Client: The target is a radical SAM protein from Eubacteriales: MPRALFEKLGNARFISHLDLMRLFQRAFKRAGLPLTHTQGFNPRPSVSIALPLSLGAESRCELLDFDLEQPVSLDDIRDRLNDALIDGIRVREVYDGGAKIKNLALLQSRLILEYDAGVPEGGEEAIRELFTREALILEKKNRNGVTQQNIIPMIRDLKMSRISEGELELSVLHCCQNPSLNPMQLGAAIGKYLPERTPDYIRVCREEIYTEEKTVFR

The starting minibinder is: MTLLERLEEELSFYQNMAKAYKKEYEQDGDKSGEAVKEYNESMASRKAVIEEDKAKIAEVKAAQ

Here is the predicted structure of the unmutated complex.
């Protein structure tokens, strides 16, 4: 089953997961790449994204699984899709023999914390200390009410740097499947435990996907 | 960019997307009950996101 590695950048970050799926289905049709359909009562085009991206987040490493009615060379698929897609969505590579989706384990995410009035005094140091604690407890909603979840075990590595007067960068390696951490929860932790250091805005970009063994997942 | 500038860029994008979606629907010949239902549900969702961003912008401006 072929897989496309694609990026979703710039204003394309505002395209919802459902609209992204519609955009791809239309792109396959316009490119002359007819999709097979799933079996069952309600057949659907054989196209799926394993890790839906949060609205507003960017990614360099989205994965689209699809199946075509007829064989087409992998480079031709990439080129035809790119001719039919919109600005900000670009297929980097199309390949066969991709790893099983159940083996997705970790994401490398880049967060930019933006401060309109500049990073608060001592803010970089306070945020660095925050994520060195043994526990950061955040609320998790479930069917029996609200429970508490420690996000620290889901953070496998975190690096921080100041990149301008008003911007801090967090580079975080974190769980993305069983368990899963949404990188925006790092912002929630700052808001809960360091309210005076809360950023005005957070930009998120998925940079890479890994197996549990920290090999690049494709 | 400031928070206000970020929110205004986002709002503009969602408004343009909703306009484009409506235009495509109006040009499409398929007005079956299922197509109309899908359009109405999607447009309601898009409008809700737009109103949320407008409310956030108003809140930020009031705090300045």
């Amino acid at each position: 089953m072929p897989r496309a590695l694609f990026e979703k950048l710039g204003n394309a970050r505002f395209i919802s997961h459902l609209d992204l799926m519609r955009l791809f289905q239309r792109a396959f049709k316009r490119a002359g790449l007819p999709l097979t359909h799933t079996q069952g009562f309600n057949p659907r085009p054989s196209v799926s994204i394993a890790l839906p991206l949060s609205l507003g987040a960017e990614s360099r490493c989205e994965l689209l699984d699809f199946d075509l009615e007829q064989p087409v060379s992998l480079d031709d698929i990439r080129d035809r899709l790119n001719d039919a897609l919109i600005d900000g969505i670009r297929v980097r590579e199309v390949y066969d023999g991709g790893a099983k989706i159940k083996n997705l384990a970790l994401l490398q995410s880049r967060l930019i914390l933006e401060y309109d009035a500049g990073v608060p005094e001592g803010g970089e140091e306070a945020i660095r200390e925050l994520f060195t604690r043994e526990a950061l407890i955040l609320e998790k909603k479930n069917r029996n009410g609200v429970t508490q979840q420690n996000i620290i075990p889901m953070i496998r590595d975190l690096k921080m740097s100041r990149i301008s007067e008003g911007e801090l960068e967090l580079s975080v390696l974190h769980c993305c499947q069983n368990p899963s951490l949404n990188p925006m929860q790092l912002g929630a932790a700052i808001g809960k435990y360091l309210p005076e250091r809360t950023p005005d805005y957070i930009r998120v970009c998925r940079e890479e996907i890994y197996t549990e063994e920290k090999t690049v997942f494709r | 960019m400031t928070l206000l500038e970020r929110l205004e860029e986002e709002l503009s994008f969602y408004q343009n997307m909703a306009k484009a979606y409506k235009k495509e629907y109006e040009q499409d010949g398929d007005k079956s009950g299922e197509a109309v239902k899908e359009y109405n549900e999607s447009m309601a969702s898009r409008k809700a996101v737009i109103e949320e961003d407008k409310a956030k912008i108003a809140e930020v401006k009031a705090a300045q």

Consultant: All the structures and binding effects here are model predictions, and experiments might show something different.

Client: What does R6M+E10V do? On the binder's first helix, R6 forms a salt bridge with target E114 and rests on Y201, near the like charges of R13 and R203. Binder E10 lies against target F14.

Consultant: Predicted affinity decreases sharply, so the starting design remains the incumbent. The candidate has no reliable placement on the target. Replacing both charged side chains with nonpolar ones may remove an anchor, but their effects cannot be separated.

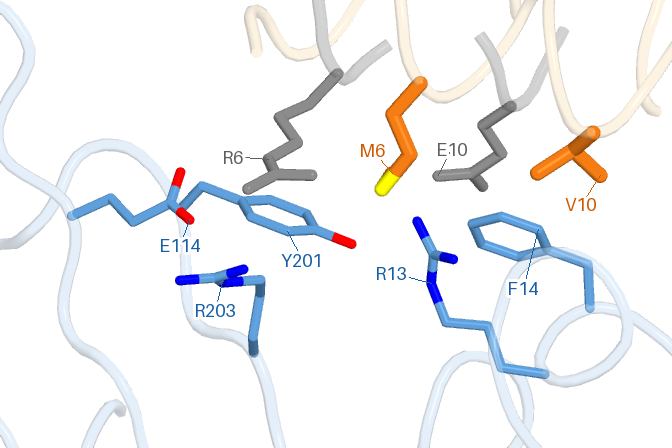
R6M+E10V near target R13, F14, E114, Y201 and R203, with old side chains gray, new ones orange and target residues blue. In every panel, a dashed line is a polar contact in that particular model; the text follows the consensus of the predictions, so the two can differ.

Client: And T2H? This threonine, in the binder's opening loop, sits against target D116.

Consultant: The change is computed to be unfavorable and is dropped. Histidine only grazes target E114 and D116. Although binder Y14 and S42 gain hydrogen bonds elsewhere, the ring probably fits this spot less well than compact threonine.

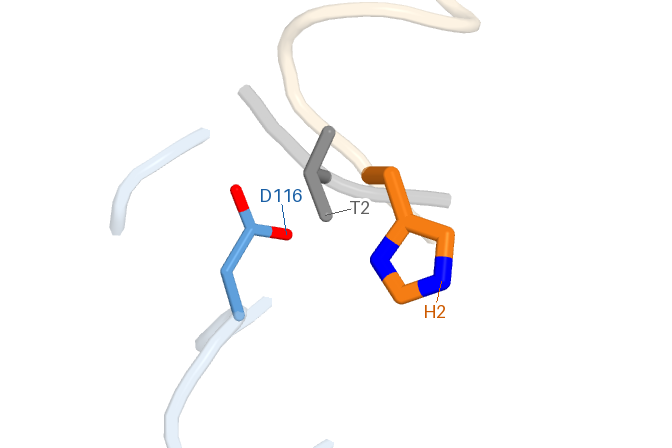
T2H beside target D116.

Client: How about E38D+S45R+V49F, on the second helix? Binder E38 pairs with target R22, while S45 and V49 make no lasting contact.

Consultant: The combination is predicted to strengthen binding and becomes the incumbent. Binder D38 keeps the salt bridge to R22, R45 lies against target L18 and pairs with D19, and F49 meets target L55. Binder M17 also reaches target I15. Longer side chains at idle positions plausibly widen the interface, though no single change can take the credit.

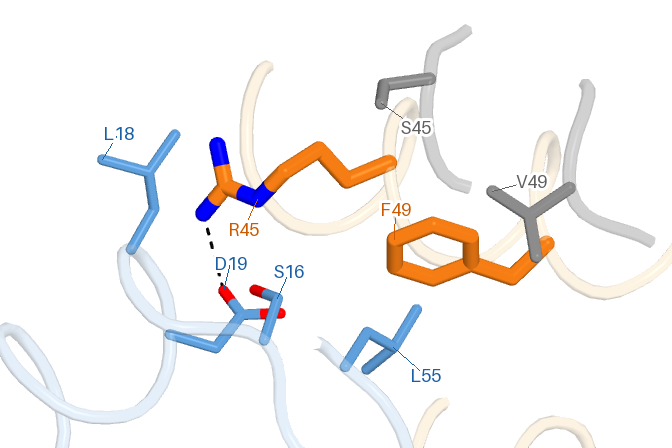
S45R and V49F with target S16, L18, D19 and L55.

Client: What happens with L3K? Binder L3, early in the first helix, hydrogen-bonds through its backbone to target D116 and touches D200.

Consultant: Predicted affinity decreases, and leucine stays. Lysine might seem suited to these acidic neighbors, but it hardly reaches D116. Binder R6 pairs with that aspartate instead, and T2 loses it. Leucine seems to help seat the end of the helix so that its backbone can bond.

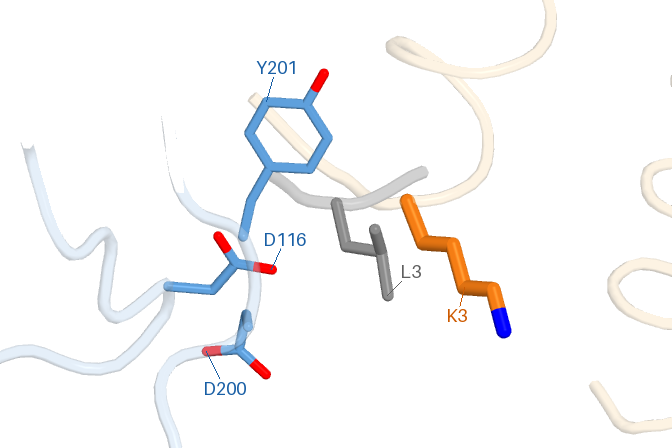
L3K with target D116, D200 and Y201.

Client: Would R46K matter? Binder R46, on the second helix, has a salt bridge to target D19.

Consultant: This candidate is superior by the score and takes over as incumbent. Lysine keeps the bridge, while binder S42 gains a hydrogen bond to D19, E41 pairs with target R22, and the backbone of D38 bonds to R22. The smaller charged group may let its neighbors settle closer.

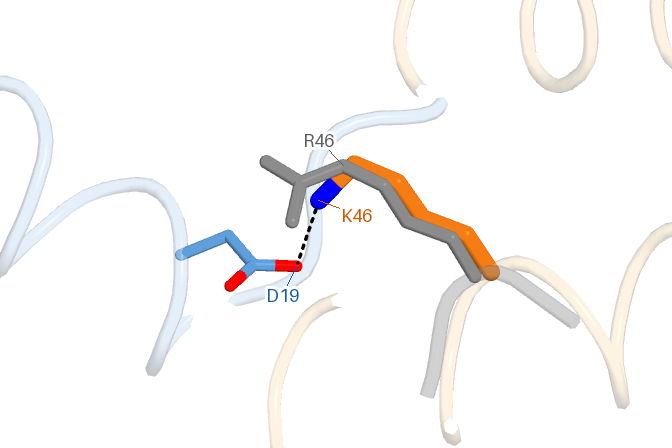
R46K beside target D19.

Client: What about E9D? On the first helix, binder E9 touches target N11 and forms a salt bridge with R13.

Consultant: It is predicted to weaken binding, so E9 is kept. Aspartate just brushes N11 and loses the bridge. It has the same charge but is one carbon shorter, which suggests that reach matters here.

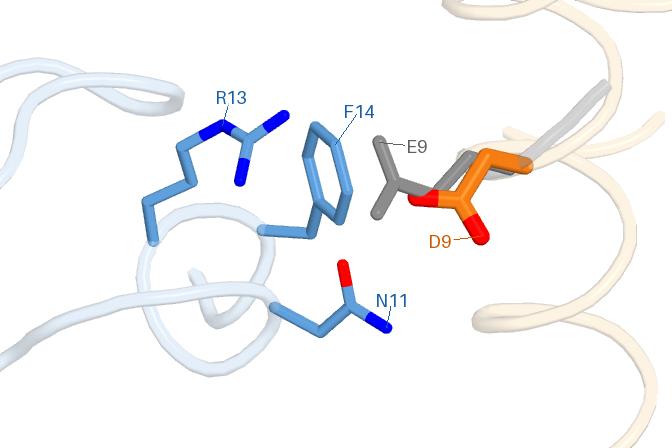
E9D with target N11, R13 and F14.

Client: How does R6D+Y21I fare? Binder R6 still contacts target E114 and Y201, and Y21, farther along that helix, leans on target R26.

Consultant: It is far inferior by the score and is discarded. The binder adopts a different pose, with D6 pairing with target R26 and K29, and I21 against target F14 and I15. Reversing the charge beside E114 could destabilize the original arrangement, but the loss of tyrosine may contribute too.

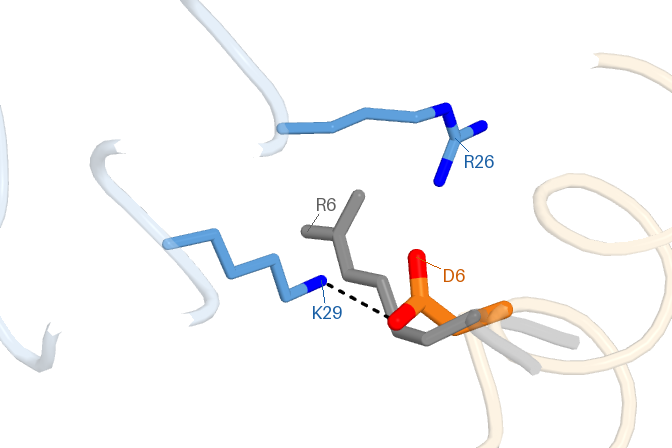
R6D with target R26 and K29, the old binder laid onto the new pose.

Client: And R45M? Binder R45 lies on target L18 and pairs with D19, close to the positive charge of R22.

Consultant: Predicted affinity is essentially unchanged, and the incumbent stands. Methionine makes only glancing contact with target S16. Binder D38 loses its hold on R22, while Y21 comes to rest against it. Relief from charge repulsion may offset the lost contacts; either way, arginine looks dispensable here.

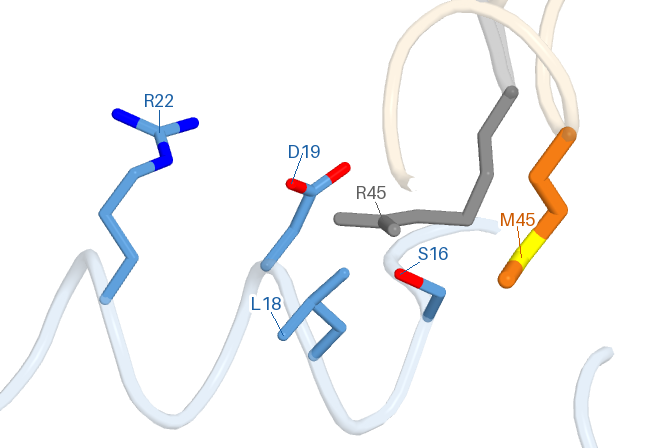
R45M with target S16, L18, D19 and R22.

Client: What does E10D do, at the binder glutamate that lies against target F14?

Consultant: It is computed to be highly unfavorable and is not adopted. No dependable pose emerges. Since the charge is preserved, glutamate's length may be needed to cover the aromatic ring, and aspartate also supports helices less well. That one contact hardly explains so large an effect, though.

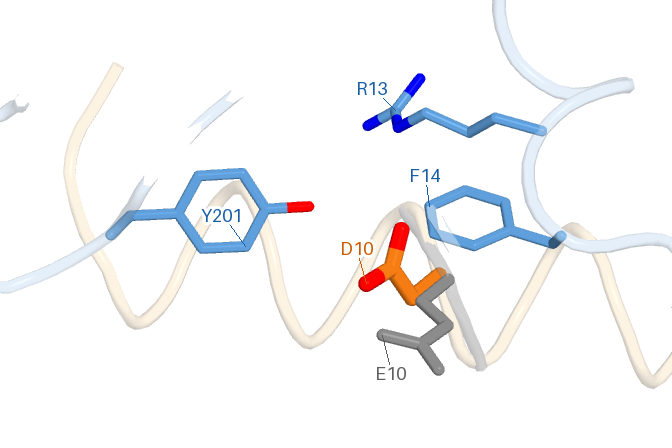
E10D near target R13, F14 and Y201, the variant laid onto the earlier design's pose.

Client: What about R6H+D38Y+F49G? Binder R6 contacts target E114 and Y201, D38 holds target R22 by a salt bridge and a backbone hydrogen bond, and F49 rests on target L55.

Consultant: Together they are predicted to weaken binding, and none is kept. H6 hydrogen-bonds to E114 and still touches Y201. Y38 lies against target L18 and R22 and bonds to D19, while G49 has no lasting contact. Binder Y14 also loses target F14, and E41 loses R22. The new contacts apparently fail to replace the lost charge pairs and nonpolar packing, but the blame cannot be divided.

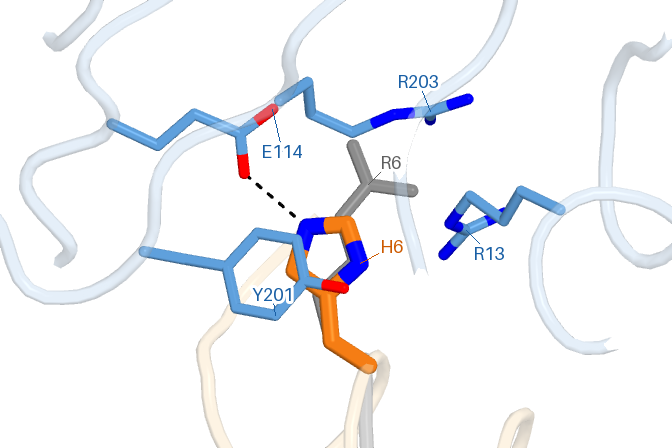
R6H with target R13, E114, Y201 and R203.

Client: How does S42V+K46Q compare? Both binder residues engage target D19, serine by a hydrogen bond and lysine by a salt bridge.

Consultant: Predicted affinity increases, making this the incumbent. V42 sits against target R22, and Q46 hydrogen-bonds to D19. Binder E24 and D28 gain salt bridges to target R22 and R26, respectively, while E41 gives up its bridge to R22. The pair may shift the helices toward a better match with these arginines. Evidently position 46 can do without a positive charge in this setting.

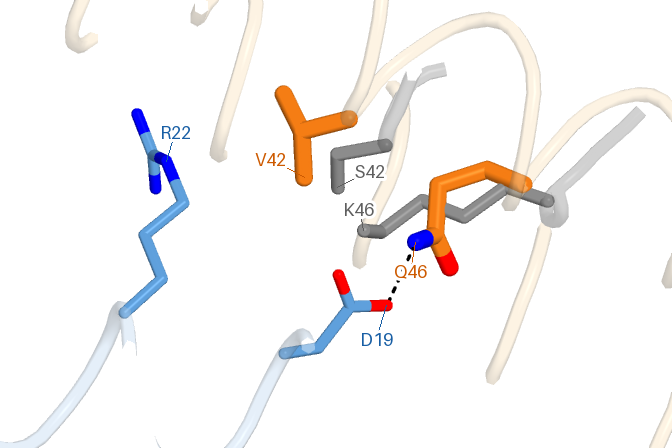
S42V+K46Q with target D19 and R22.

Client: And L3M+F13I? Binder L3 has its backbone bond to target D116, and F13, midway along the first helix, nestles against target N11, F14 and I15.

Consultant: The candidate is inferior by the score, so the incumbent holds. M3 preserves the bond and touches target D200. I13 keeps N11 and F14 but misses I15, and binder Y14 loses its hydrogen bond to the backbone of target F14. Isoleucine may fill this patch less well than a broad ring, although methionine's effect is not isolated.

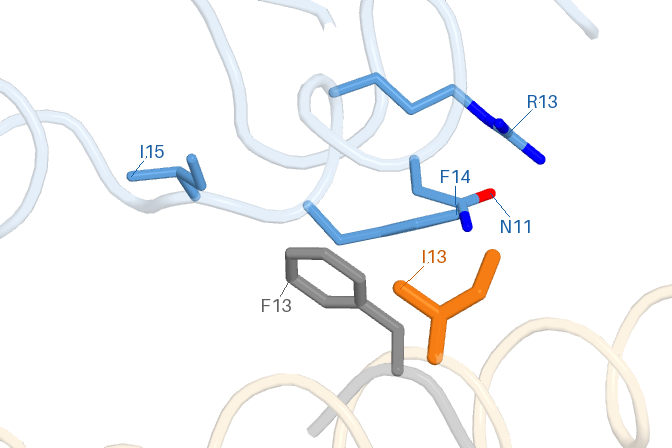
F13I with target N11, R13, F14 and I15.

Client: What comes of Y14F+D38E+V42S? Binder Y14 lies on target F14 and hydrogen-bonds to its backbone. Binder D38 and V42 both touch target R22, with D38 also forming a salt bridge.

Consultant: This set is computed to be unfavorable and is left behind. The binder's new phenylalanine touches target F14 and L55 but has no hydroxyl for the hydrogen bond. E38 touches R22 without a bridge, and S42 returns to target D19. Binder E41 also replaces E24 as a partner of R22. Any of these shifts could account for the decline.

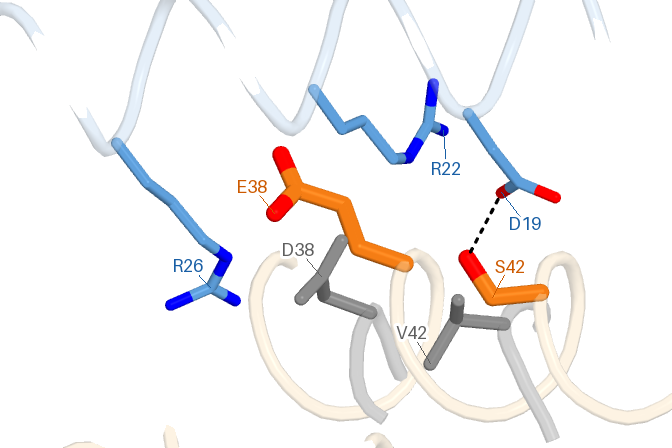
D38E and V42S with target D19, R22 and R26.

Client: What does L3K do in this incumbent, where the backbone of binder L3 bonds to target D116?

Consultant: Predicted affinity decreases steeply, and L3 is retained. Once more, lysine scarcely meets D116, binder T2 loses it, and R6 pairs with it. The repeated pattern supports the idea that lysine unseats this end of the binder.

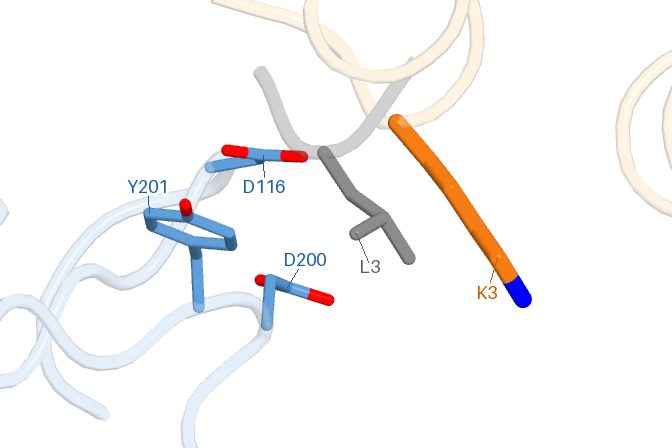
L3K near target D116, D200 and Y201.

Client: How about E24V? Late in the first helix, binder E24 forms salt bridges with target R22 and R26 and lies against the latter.

Consultant: It is predicted to weaken binding greatly, so the glutamate stays. Valine only skims R26, and binder D28 loses its bridge to that arginine too. A short, uncharged side chain cannot pair with these positive groups, and its effect seems to spread to the neighboring loop.

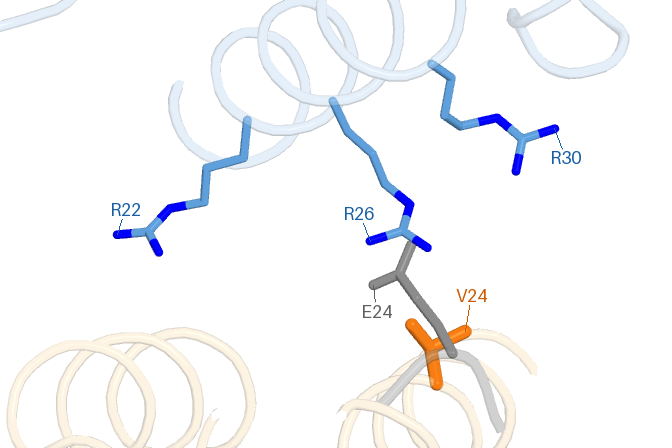
E24V with target R22, R26 and R30.

Client: And E9V, where binder E9 touches target N11 and pairs with R13?

Consultant: By the score it is inferior, and the incumbent is unchanged. Valine has only faint contact with target N11 and F14, and the bridge is gone, although binder E24 gains one to target R30. Taken with E9D, this suggests that the position needs both length and negative charge.

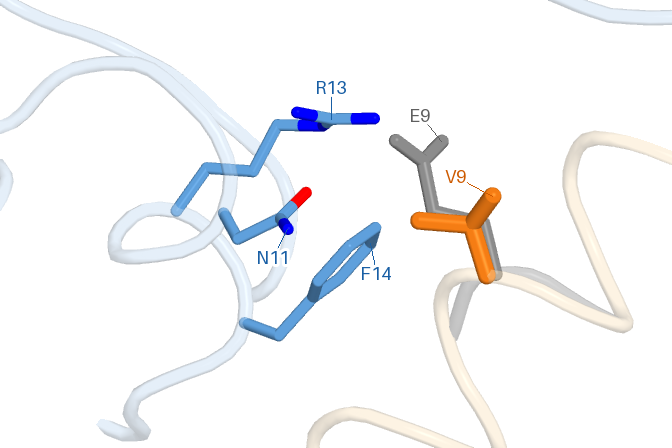
E9V with target N11, R13 and F14.

Client: What about E24Y+D28G? Binder E24 pairs with target R22 and R26, and D28, in the loop between the helices, pairs with R26.

Consultant: Predicted affinity decreases by a wide margin, and neither change is kept. Y24 lies against target L23, R26 and R30, hydrogen-bonds to the backbones of A27 and A84, and bonds to R30 through its own backbone. G28 barely reaches R30. Binder V42 loses target R22, and Y14 loses its backbone partner on target F14. As with E24V, removing negative charge here is the likely cost, and the tyrosine's contacts do not appear to repay it.

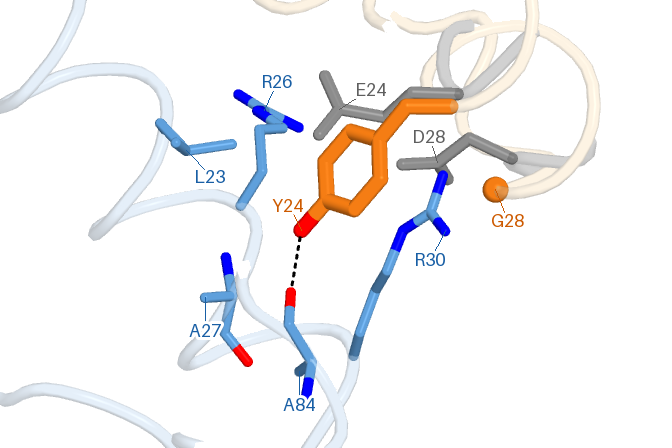
E24Y+D28G with target L23, R26, A27, R30 and A84, the old binder laid onto the new pose.

Client: Which design comes out best overall?

Consultant: The one carrying E38D+S42V+S45R+R46Q+V49F, all on the second helix. It is far superior to the start by the score, and its interface is predicted with confidence: MTLLERLEEELSFYQNMAKAYKKEYEQDGDKSGEAVKDYNEVMARQKAFIEEDKAKIAEVKAAQ

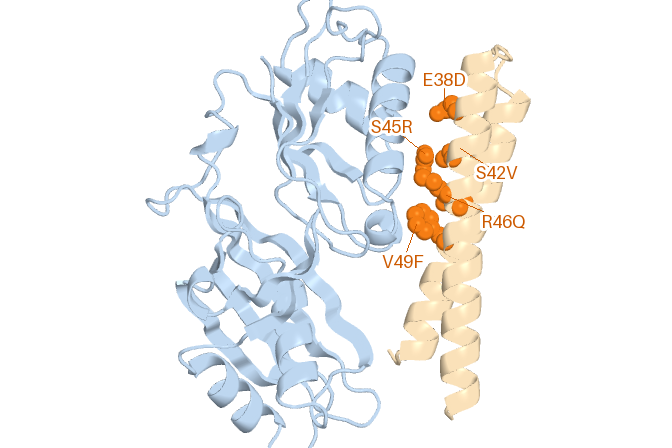
The whole final complex, target pale blue and binder pale orange, with side chains that differ from the start as orange spheres.

Client: So what does this target want from a binder?

Consultant: The predictions favor keeping the first helix's contacts. Compact T2 and nonpolar L3 seat the binder at target D116. Glutamates at 9 and 10 reach target R13 and F14, and E24, supported by D28, meets the patch of target R22 and R26. On evidence from combined changes, they also favor R6 toward target E114 and Y201, and aromatic F13 and Y14 around target F14, with the tyrosine's hydroxyl intact.

On the second helix, the favored combination has aspartate at 38 and valine at 42 against target R22, glutamine at 46 bonding to D19, and phenylalanine at 49 on S16 and L55. Position 45 accepts arginine or methionine.

The predictions argue against histidine at 2, lysine at 3, shorter side chains at 9 or 10, and loss of the negative charge at 24. A matching charge seems to help only when it can reach its partner without disturbing the neighboring contacts.